Designing a minibinder against a Fido domain-containing protein from Deinococci

Target sequence: MDYPTKKYVLELHDDVLEVSEGRPGVAHIGVIESAVSKPVTSLGGEDAYPTFFTKLAAIGYTLAHDHGFSDGNKRTALQVMLNVLEANGFYPDPSDREKVTAAILAAMNLLDVAGLRVTLMLWCGIDPADAEA

Starting binder sequence: MALETLLKKAEKALKKAEEEGKFSPAVLRAVKEFLKADGDEDEFESLSEEELNEYIKEKVEEAIEYLKEKIEKRKS

A model of the two together, with the target as the first chain:
């Protein structure tokens, strides 16, 4: 599985801001570094995020919530997650109903890492009960 | 597991709002901030607190139905 690099996240953030009226800049580079380190983050000698979808959800959650950029944090997080899914052979194709479901749950702060993992799996047509994904 | 947990969180949030007659100020702020990030702030700034509560309730109810359907299809 291929995970995003810091360089890739920064490039996508530039693209996000070019399309929108966002103020450019990195507010806290350590947040971006923390996000891209999630796939190899360890607790007691084991992965803190043991599966691909959990690793990706941890990356996206950190980017969306920890204010690494001055603007465009949530949009960058979404674009990173979608692009990484496609790069790894998944095809996220949420219906309008699924998009609204995710949007309202996110807005209510109900999508933690576990909830985001579920959301991404459902968008890809994968049963969230699959413990190995 | 995680799907059922997400459903329970959504149901708890709806039940709490129904018992109190409104969503909490923290929930209202989070929804407004989310909509601002999507560029729709001006449209939603004109909504009364009552209108915003009704919007959120409707969308939460739709989300709950969606999650229930996904759980039921998994059992089929």
């Amino acid at each position: 599985m291929d995970y995003p690099t810091k360089k890739y996240v920064l490039e996508l953030h530039d693209d996000v801001l070019e399309v929108s009226e966002g103020r450019p800049g990195v507010a806290h580079i350590g947040v971006i570094e923390s996000a891209v380190s999630k796939p190899v983050t360890s607790l007691g000698g084991e992965d803190a995020y043991p599966t691909f979808f959990t690793k990706l959800a941890a990356i996206g959650y950190t980017l969306a919530h920890d204010h690494g950029f001055s603007d465009g944090n949530k949009r960058t997080a979404l674009q990173v997650m979608l692009n990484v899914l496609e790069a790894n052979g998944f095809y996220p194709d949420p219906s309008d109903r699924e998009k609204v479901t995710a949007a309202i749950l996110a807005a209510m702060n109900l999508l933690d890492v576990a909830g985001l993992r579920v959301t991404l799996m459902l968008w890809c047509g994968i049963d969230p009960a699959d413990a190995e994904a | 597991m995680a799907l059922e947990t997400l459903l329970k969180k959504a149901e708890k949030a709806l039940k709490k709002a129904e018992e109190e007659g409104k969503f909490s100020p923290a929930v209202l702020r989070a929804v407004k901030e989310f909509l601002k990030a999507d560029g729709d702030e001006d449209e939603f700034e004109s909504l009364s607190e009552e209108e915003l509560n009704e919007y959120i309730k409707e969308k939460v109810e739709e989300a709950i139905e969606y999650l229930k359907e996904k759980i039921e299809k998994r059992k089929s």

All structures and effects on binding described here came from computation, not from experimental measurement.

Variant 1. The mutation A30V enlarged an alanine in the binder's second helix that grazed the target's Ala107 and Asn109. It was predicted to be damaging, and the starting design remained the running best. Valine packed against Ala107, but the binder's neighboring Val31 lost its contact with that residue, suggesting that the added bulk only displaced existing packing.

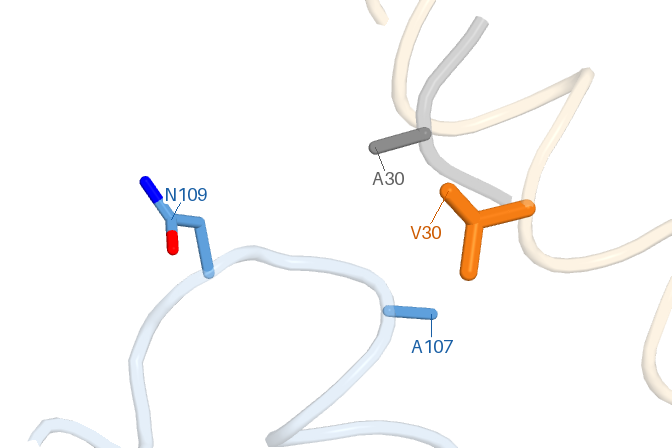
A30V beside target Ala107 and Asn109, with the old side chain in gray, the new one in orange and target residues in blue. Here and below, any dashes link polar atoms that lie close in one sampled model; the discussion ignores those that don't recur across predictions.

Variant 2. D38Q neutralized an aspartate in the second helix that lay at the edge of the target's Arg75. This variant ranked better and became the running best. Glutamine made no lasting target contact. Elsewhere, binder Leu3 reached target Pro128, and Ala30 took over from Val31 and Phe34 against target Ala107. These shifts did not clearly explain the gain.

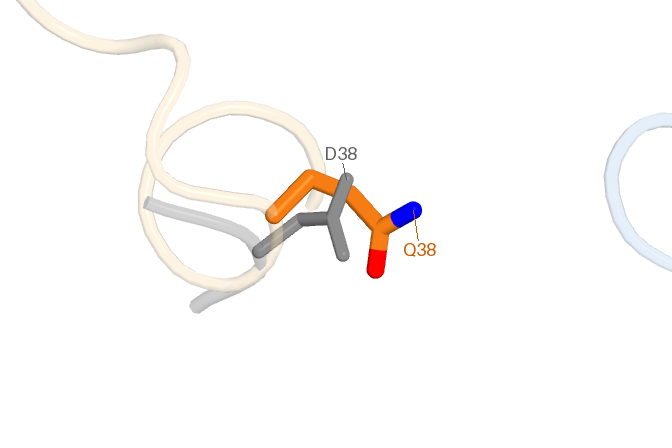
D38Q, with the old binder laid onto the new pose and no target residue near enough to draw.

Variant 3. In the first helix, L6R replaced a leucine that rested against the target's Leu105, Leu110 and Leu111. The result was expected to be a far weaker binder and was discarded. No reliable binding pose emerged, probably because a cluster of leucines offers nothing to compensate for burying a charge.

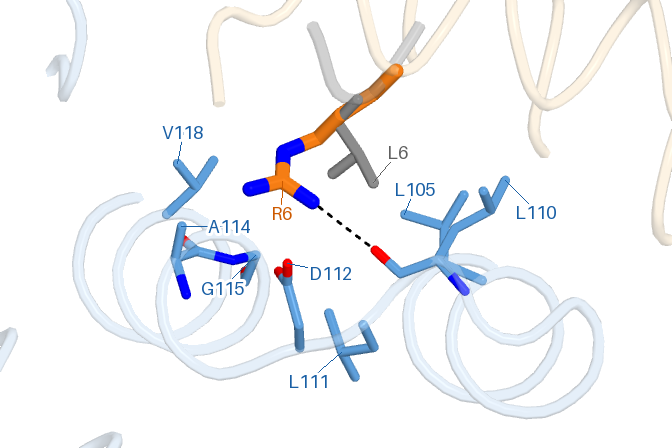
L6R among target Leu105, Leu110, Leu111 and Val118.

Variant 4. I56L moved the branch point of a third-helix side chain that made only slight contact with the target's Ile104. It ranked worse, leaving the running best unchanged. Leucine did pack against Ile104, so the contacts gave no evident reason for the decline.

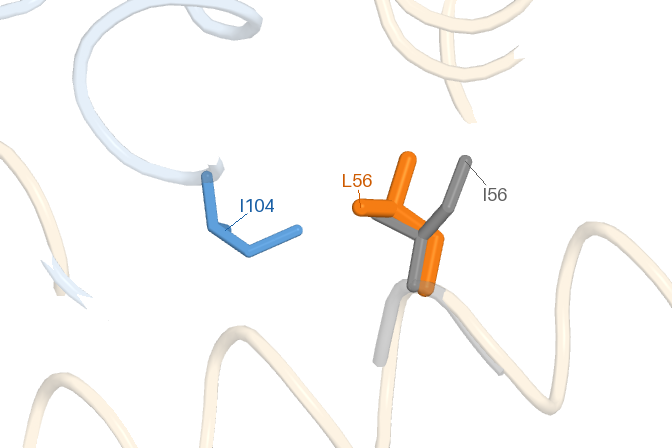
I56L next to target Ile104.

Variant 5. E62D, A63L and E69D altered the third helix together. Glu62 had skimmed the target's Arg97, Ala63 had sat against Thr101 and Leu105, and Glu69 had formed a salt bridge with Arg97. The combination was computed to be unfavorable and was dropped. Asp62 and Leu63 both met Arg97, but Leu63 kept Thr101 without Leu105, and the shorter Asp69 lost the salt bridge. The pose shifted, pulling binder Leu6 off target Leu105 and Leu111. Crowding at position 63 or the lost charge pair could have been responsible.

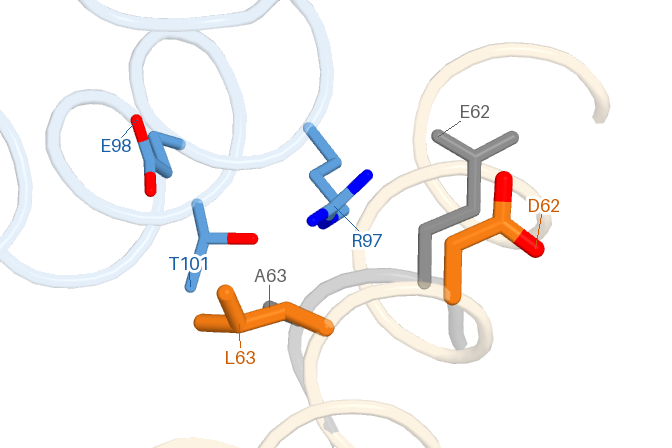
A63L and E62D near target Arg97, Glu98 and Thr101, with the old binder laid onto the new pose.

Variant 6. This variant combined A13I, F23I and E62M. All three original residues made light contacts with the target: first-helix Ala13 with Met108 and Leu110, loop residue Phe23 with Met108, and Glu62 with Arg97. The set was predicted to be severely damaging and was not kept. Ile13 packed against Met108 and Leu110, Ile23 lost touch with the target, and Met62 stayed marginal. Binder Val27 also left Met108, and Leu6 left Leu111. Disturbed packing across this hydrophobic patch was a plausible cause, though no single mutation could be blamed.

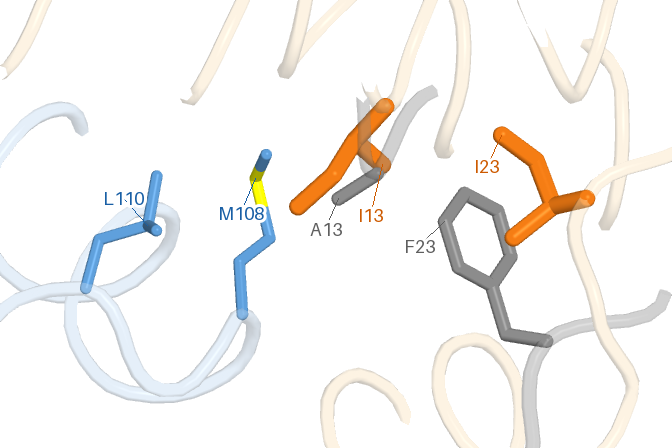
A13I and F23I around target Met108 and Leu110.

Variant 7. Near the end of the binder's third helix, R74F exchanged an arginine that leaned on the target's Asp127 for an aromatic ring. It was predicted to be advantageous and joined D38Q in the running best. Phenylalanine retained the Asp127 contact and added Leu122, Ile126 and Pro128. Despite the aspartate, this patch is largely nonpolar, and the ring probably covered it better than a charged side chain could.

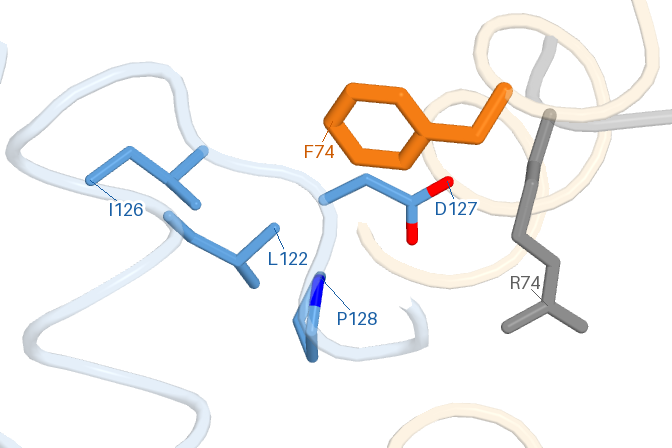
R74F against target Leu122, Ile126, Asp127 and Pro128.

Variant 8. A10F placed the same ring in the first helix, where alanine had brushed the target's Leu105 and Leu110. This variant ranked far worse and was set aside. Phe10 packed against both leucines and Leu111, but binder Leu6 lost Leu105, Ala30 lost Ala107, and Ala63 lost Thr101. The ring apparently wedged into an already filled space, disrupting contacts on all three helices.

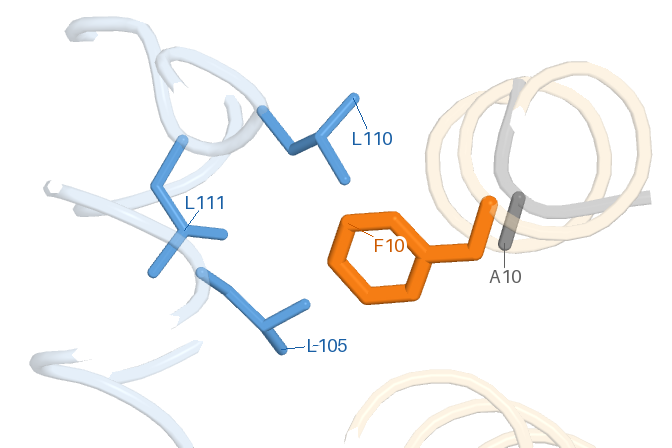
A10F facing target Leu105, Leu110 and Leu111.

Variant 9. F34Q put a polar amide in place of a second-helix phenylalanine that rested on the target's Ala103. The mutation was expected to hurt binding, so Phe34 stayed. Glutamine still reached Ala103, while binder Val31 regained target Ala107 and Val27 lost Met108. The cost may have come from that rearrangement more than from any need for a ring.

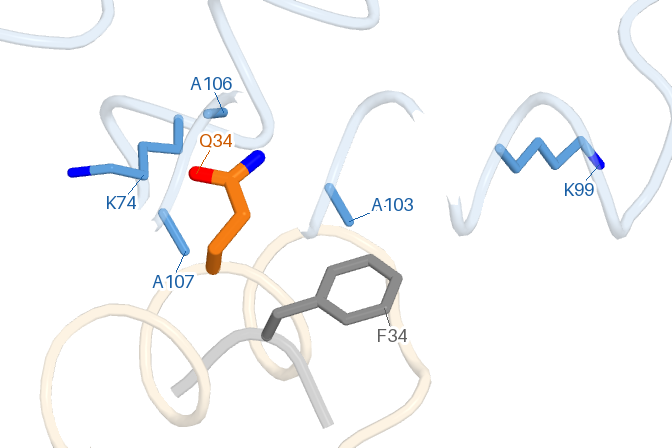
F34Q near target Lys74, Lys99, Ala103, Ala106 and Ala107.

Variant 10. A30G, D40F and E62D were made together. Ala30 had packed against the target's Ala107, Asp40 in the loop after the second helix had no stable target partner, and Glu62 had only approached Arg97. The variant was expected to be a stronger binder, and all three mutations entered the running best. Phe40 lay against target Asp96, Lys99 and Val100, and Asp62 formed a salt bridge with Arg97. Gly30 largely withdrew from Ala107, while binder Val31 settled onto Ile104 and Ala107, and Glu33 met target Lys74. The new nonpolar cover, the charge pair and the extra room could each have contributed.

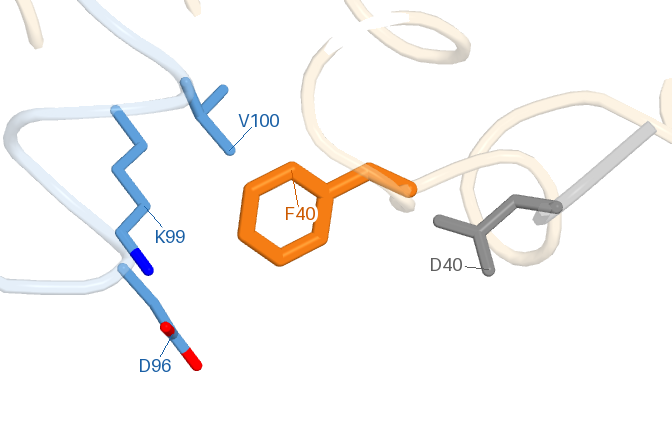
D40F by target Asp96, Lys99 and Val100, with the old binder laid onto the new pose.

Variant 11. L35E introduced a charge into the second helix, at a leucine that contacted the target's Val100 and Ala103. It was computed to be unfavorable and went no further. Glutamate held no target contact, and binder Glu33 and Phe34 both slipped off target Lys74. A carboxylate was presumably a poor match for the two nonpolar side chains that leucine had covered.

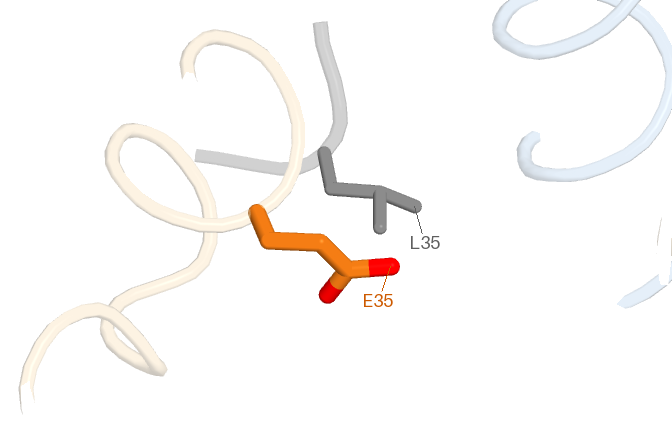
L35E, with the old binder laid onto the new pose and no target residue within drawing range.

Variant 12. A2D was combined with F34Q and K36S. Ala2 had grazed the target's Val118, and Lys36 had grazed Arg75. Phe34 by now contacted target His65, Lys74, Ala103, Ala106 and Ala107. The trio was predicted to be tolerated, with no clear gain, and the running best stood. Asp2 lost contact, Gln34 kept every partner except His65, and the backbone of Ser36 hydrogen-bonded to Arg75. Binder Glu41 gained a salt bridge with Arg75 as Lys9 lost its bridge with target Asp112, so gains and losses may have canceled.

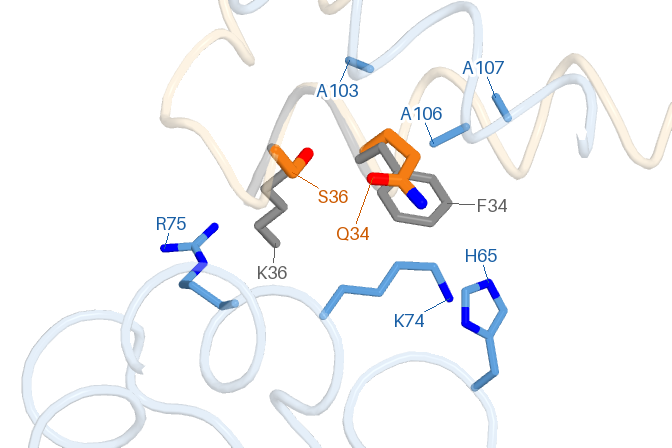
F34Q and K36S with target His65, Lys74, Arg75, Ala103, Ala106 and Ala107.

Variant 13. F34Q was tried alone again, this time with Phe34 spanning that wider surface from the target's His65 to Ala107. It ranked about level with the running best and was not adopted. Glutamine again gave up only His65 among its partners, and binder Val27 lost Met108, as in variant 9. Here, however, the backbone of binder Lys36 gained a hydrogen bond to Arg75, which may have offset the losses. The effect of this mutation seemed to depend on its surroundings.

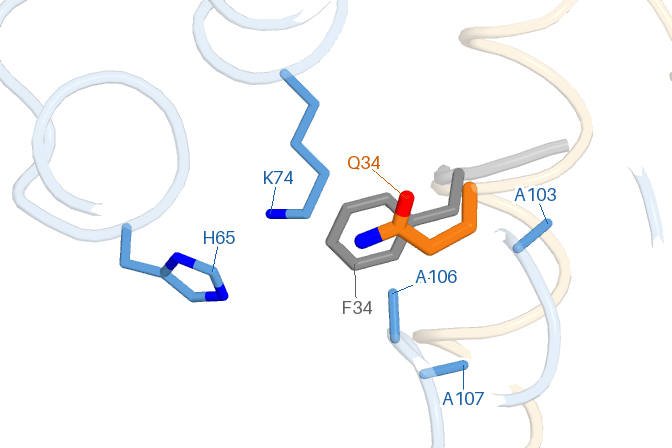
F34Q alongside target His65, Lys74, Ala103, Ala106 and Ala107.

Variant 14. Q38L replaced the glutamine introduced earlier, which had come to pack against the target's Leu78 and Lys99 and to hydrogen-bond with the Lys99 backbone. The change was computed to be roughly neutral, and Gln38 was retained. Leucine kept both packing partners and added Ala103, plausibly making up for the hydrogen bond it could not form.

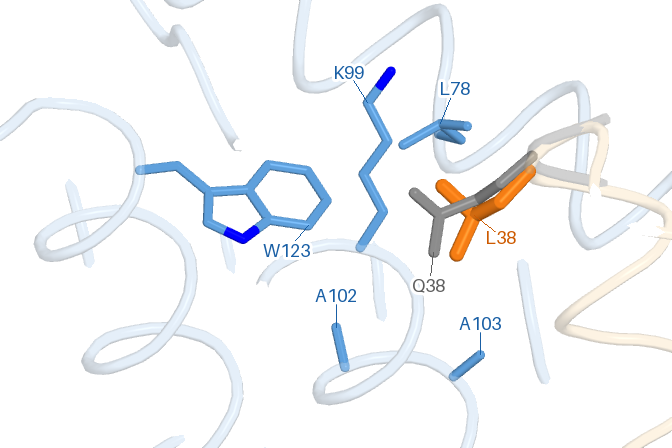
Q38L amid target Leu78, Lys99, Ala102, Ala103 and Trp123.

Variant 15. V31L lengthened a second-helix valine seated on the target's Ile104 and Ala107. The variant was expected to be a weaker binder and was not carried forward. Leucine kept Ile104 but traded Ala107 for Ala103, and binder Ala63 lost target Leu105. The longer side chain probably fitted less well against this closely approached target helix.

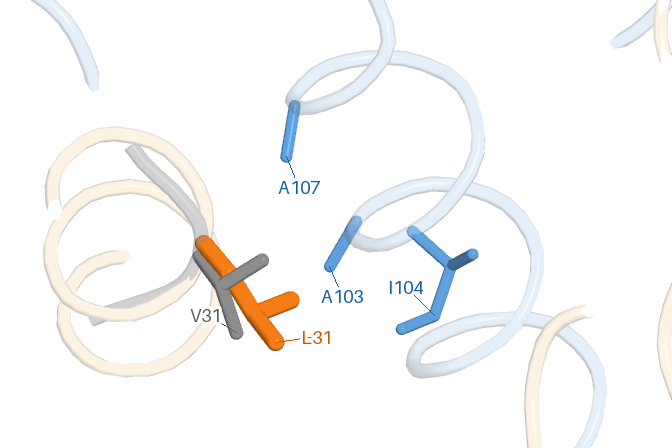
V31L over target Ala103, Ile104 and Ala107.

Variant 16. V31A shortened that valine, together with F34Q at the ring spanning the target's His65 to Ala107 and K36S beside Arg75. Predicted binding was essentially unchanged, and the running best was kept. Ala31 only skimmed Ile104 and Ala107, Gln34 lost His65, and Ser36 hydrogen-bonded to Arg75 through both backbone and side chain. Those bonds, with new packing of binder Ile56 on Ile104, may have compensated for the smaller residue at position 31.

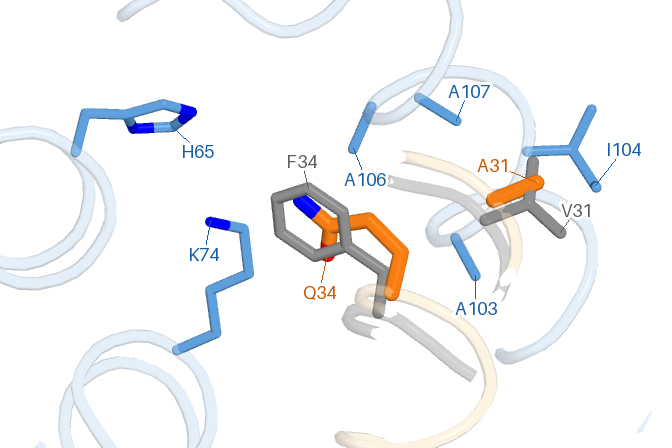
F34Q and V31A near target His65, Lys74, Ala103, Ile104, Ala106 and Ala107.

The best design overall was variant 10, carrying A30G, D38Q, D40F, E62D and R74F. It ranked far better than the starting design, and its interface was predicted with confidence.

Final binder sequence: MALETLLKKAEKALKKAEEEGKFSPAVLRGVKEFLKAQGFEDEFESLSEEELNEYIKEKVEDAIEYLKEKIEKFKS

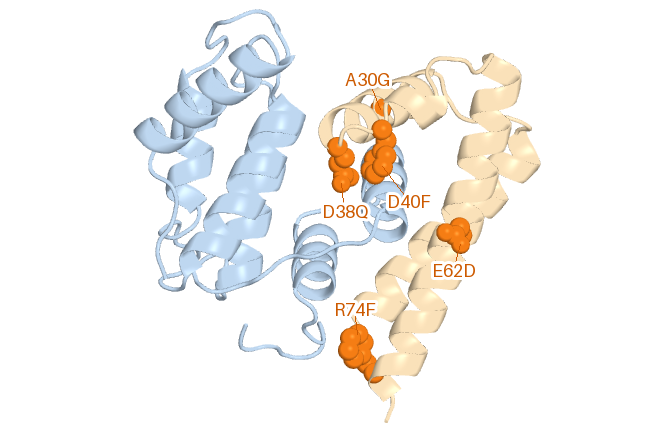
The final complex, with the target in pale blue, the binder in pale orange and side chains that differ from the start as orange spheres.

The predictions favored close nonpolar packing along the target's Val100 to Leu111 stretch. Binder Leu6 covered the leucine cluster, Phe23, Val27 and Val60 met Met108, Val31 sat on Ile104 and Ala107, Leu35 on Val100 and Ala103, and Ala63 on Thr101 and Leu105. Aromatic rings suited the margins: Phe74 near target Leu122 and Pro128 and, with less direct evidence, Phe40 near Val100. Complementary polar groups completed the modeled interface, with binder Asp62 and Glu69 pairing with target Arg97, Tyr66 and Lys70 with Glu98, Lys9 with Asp112, and Glu33 with Lys74. In the final setting, position 34 accepted phenylalanine or glutamine, and position 38 glutamine or leucine. The predictions argued against charge at binder positions 6 and 35 and against extra bulk at 10, 30 and 31, where new contacts came at the expense of existing ones.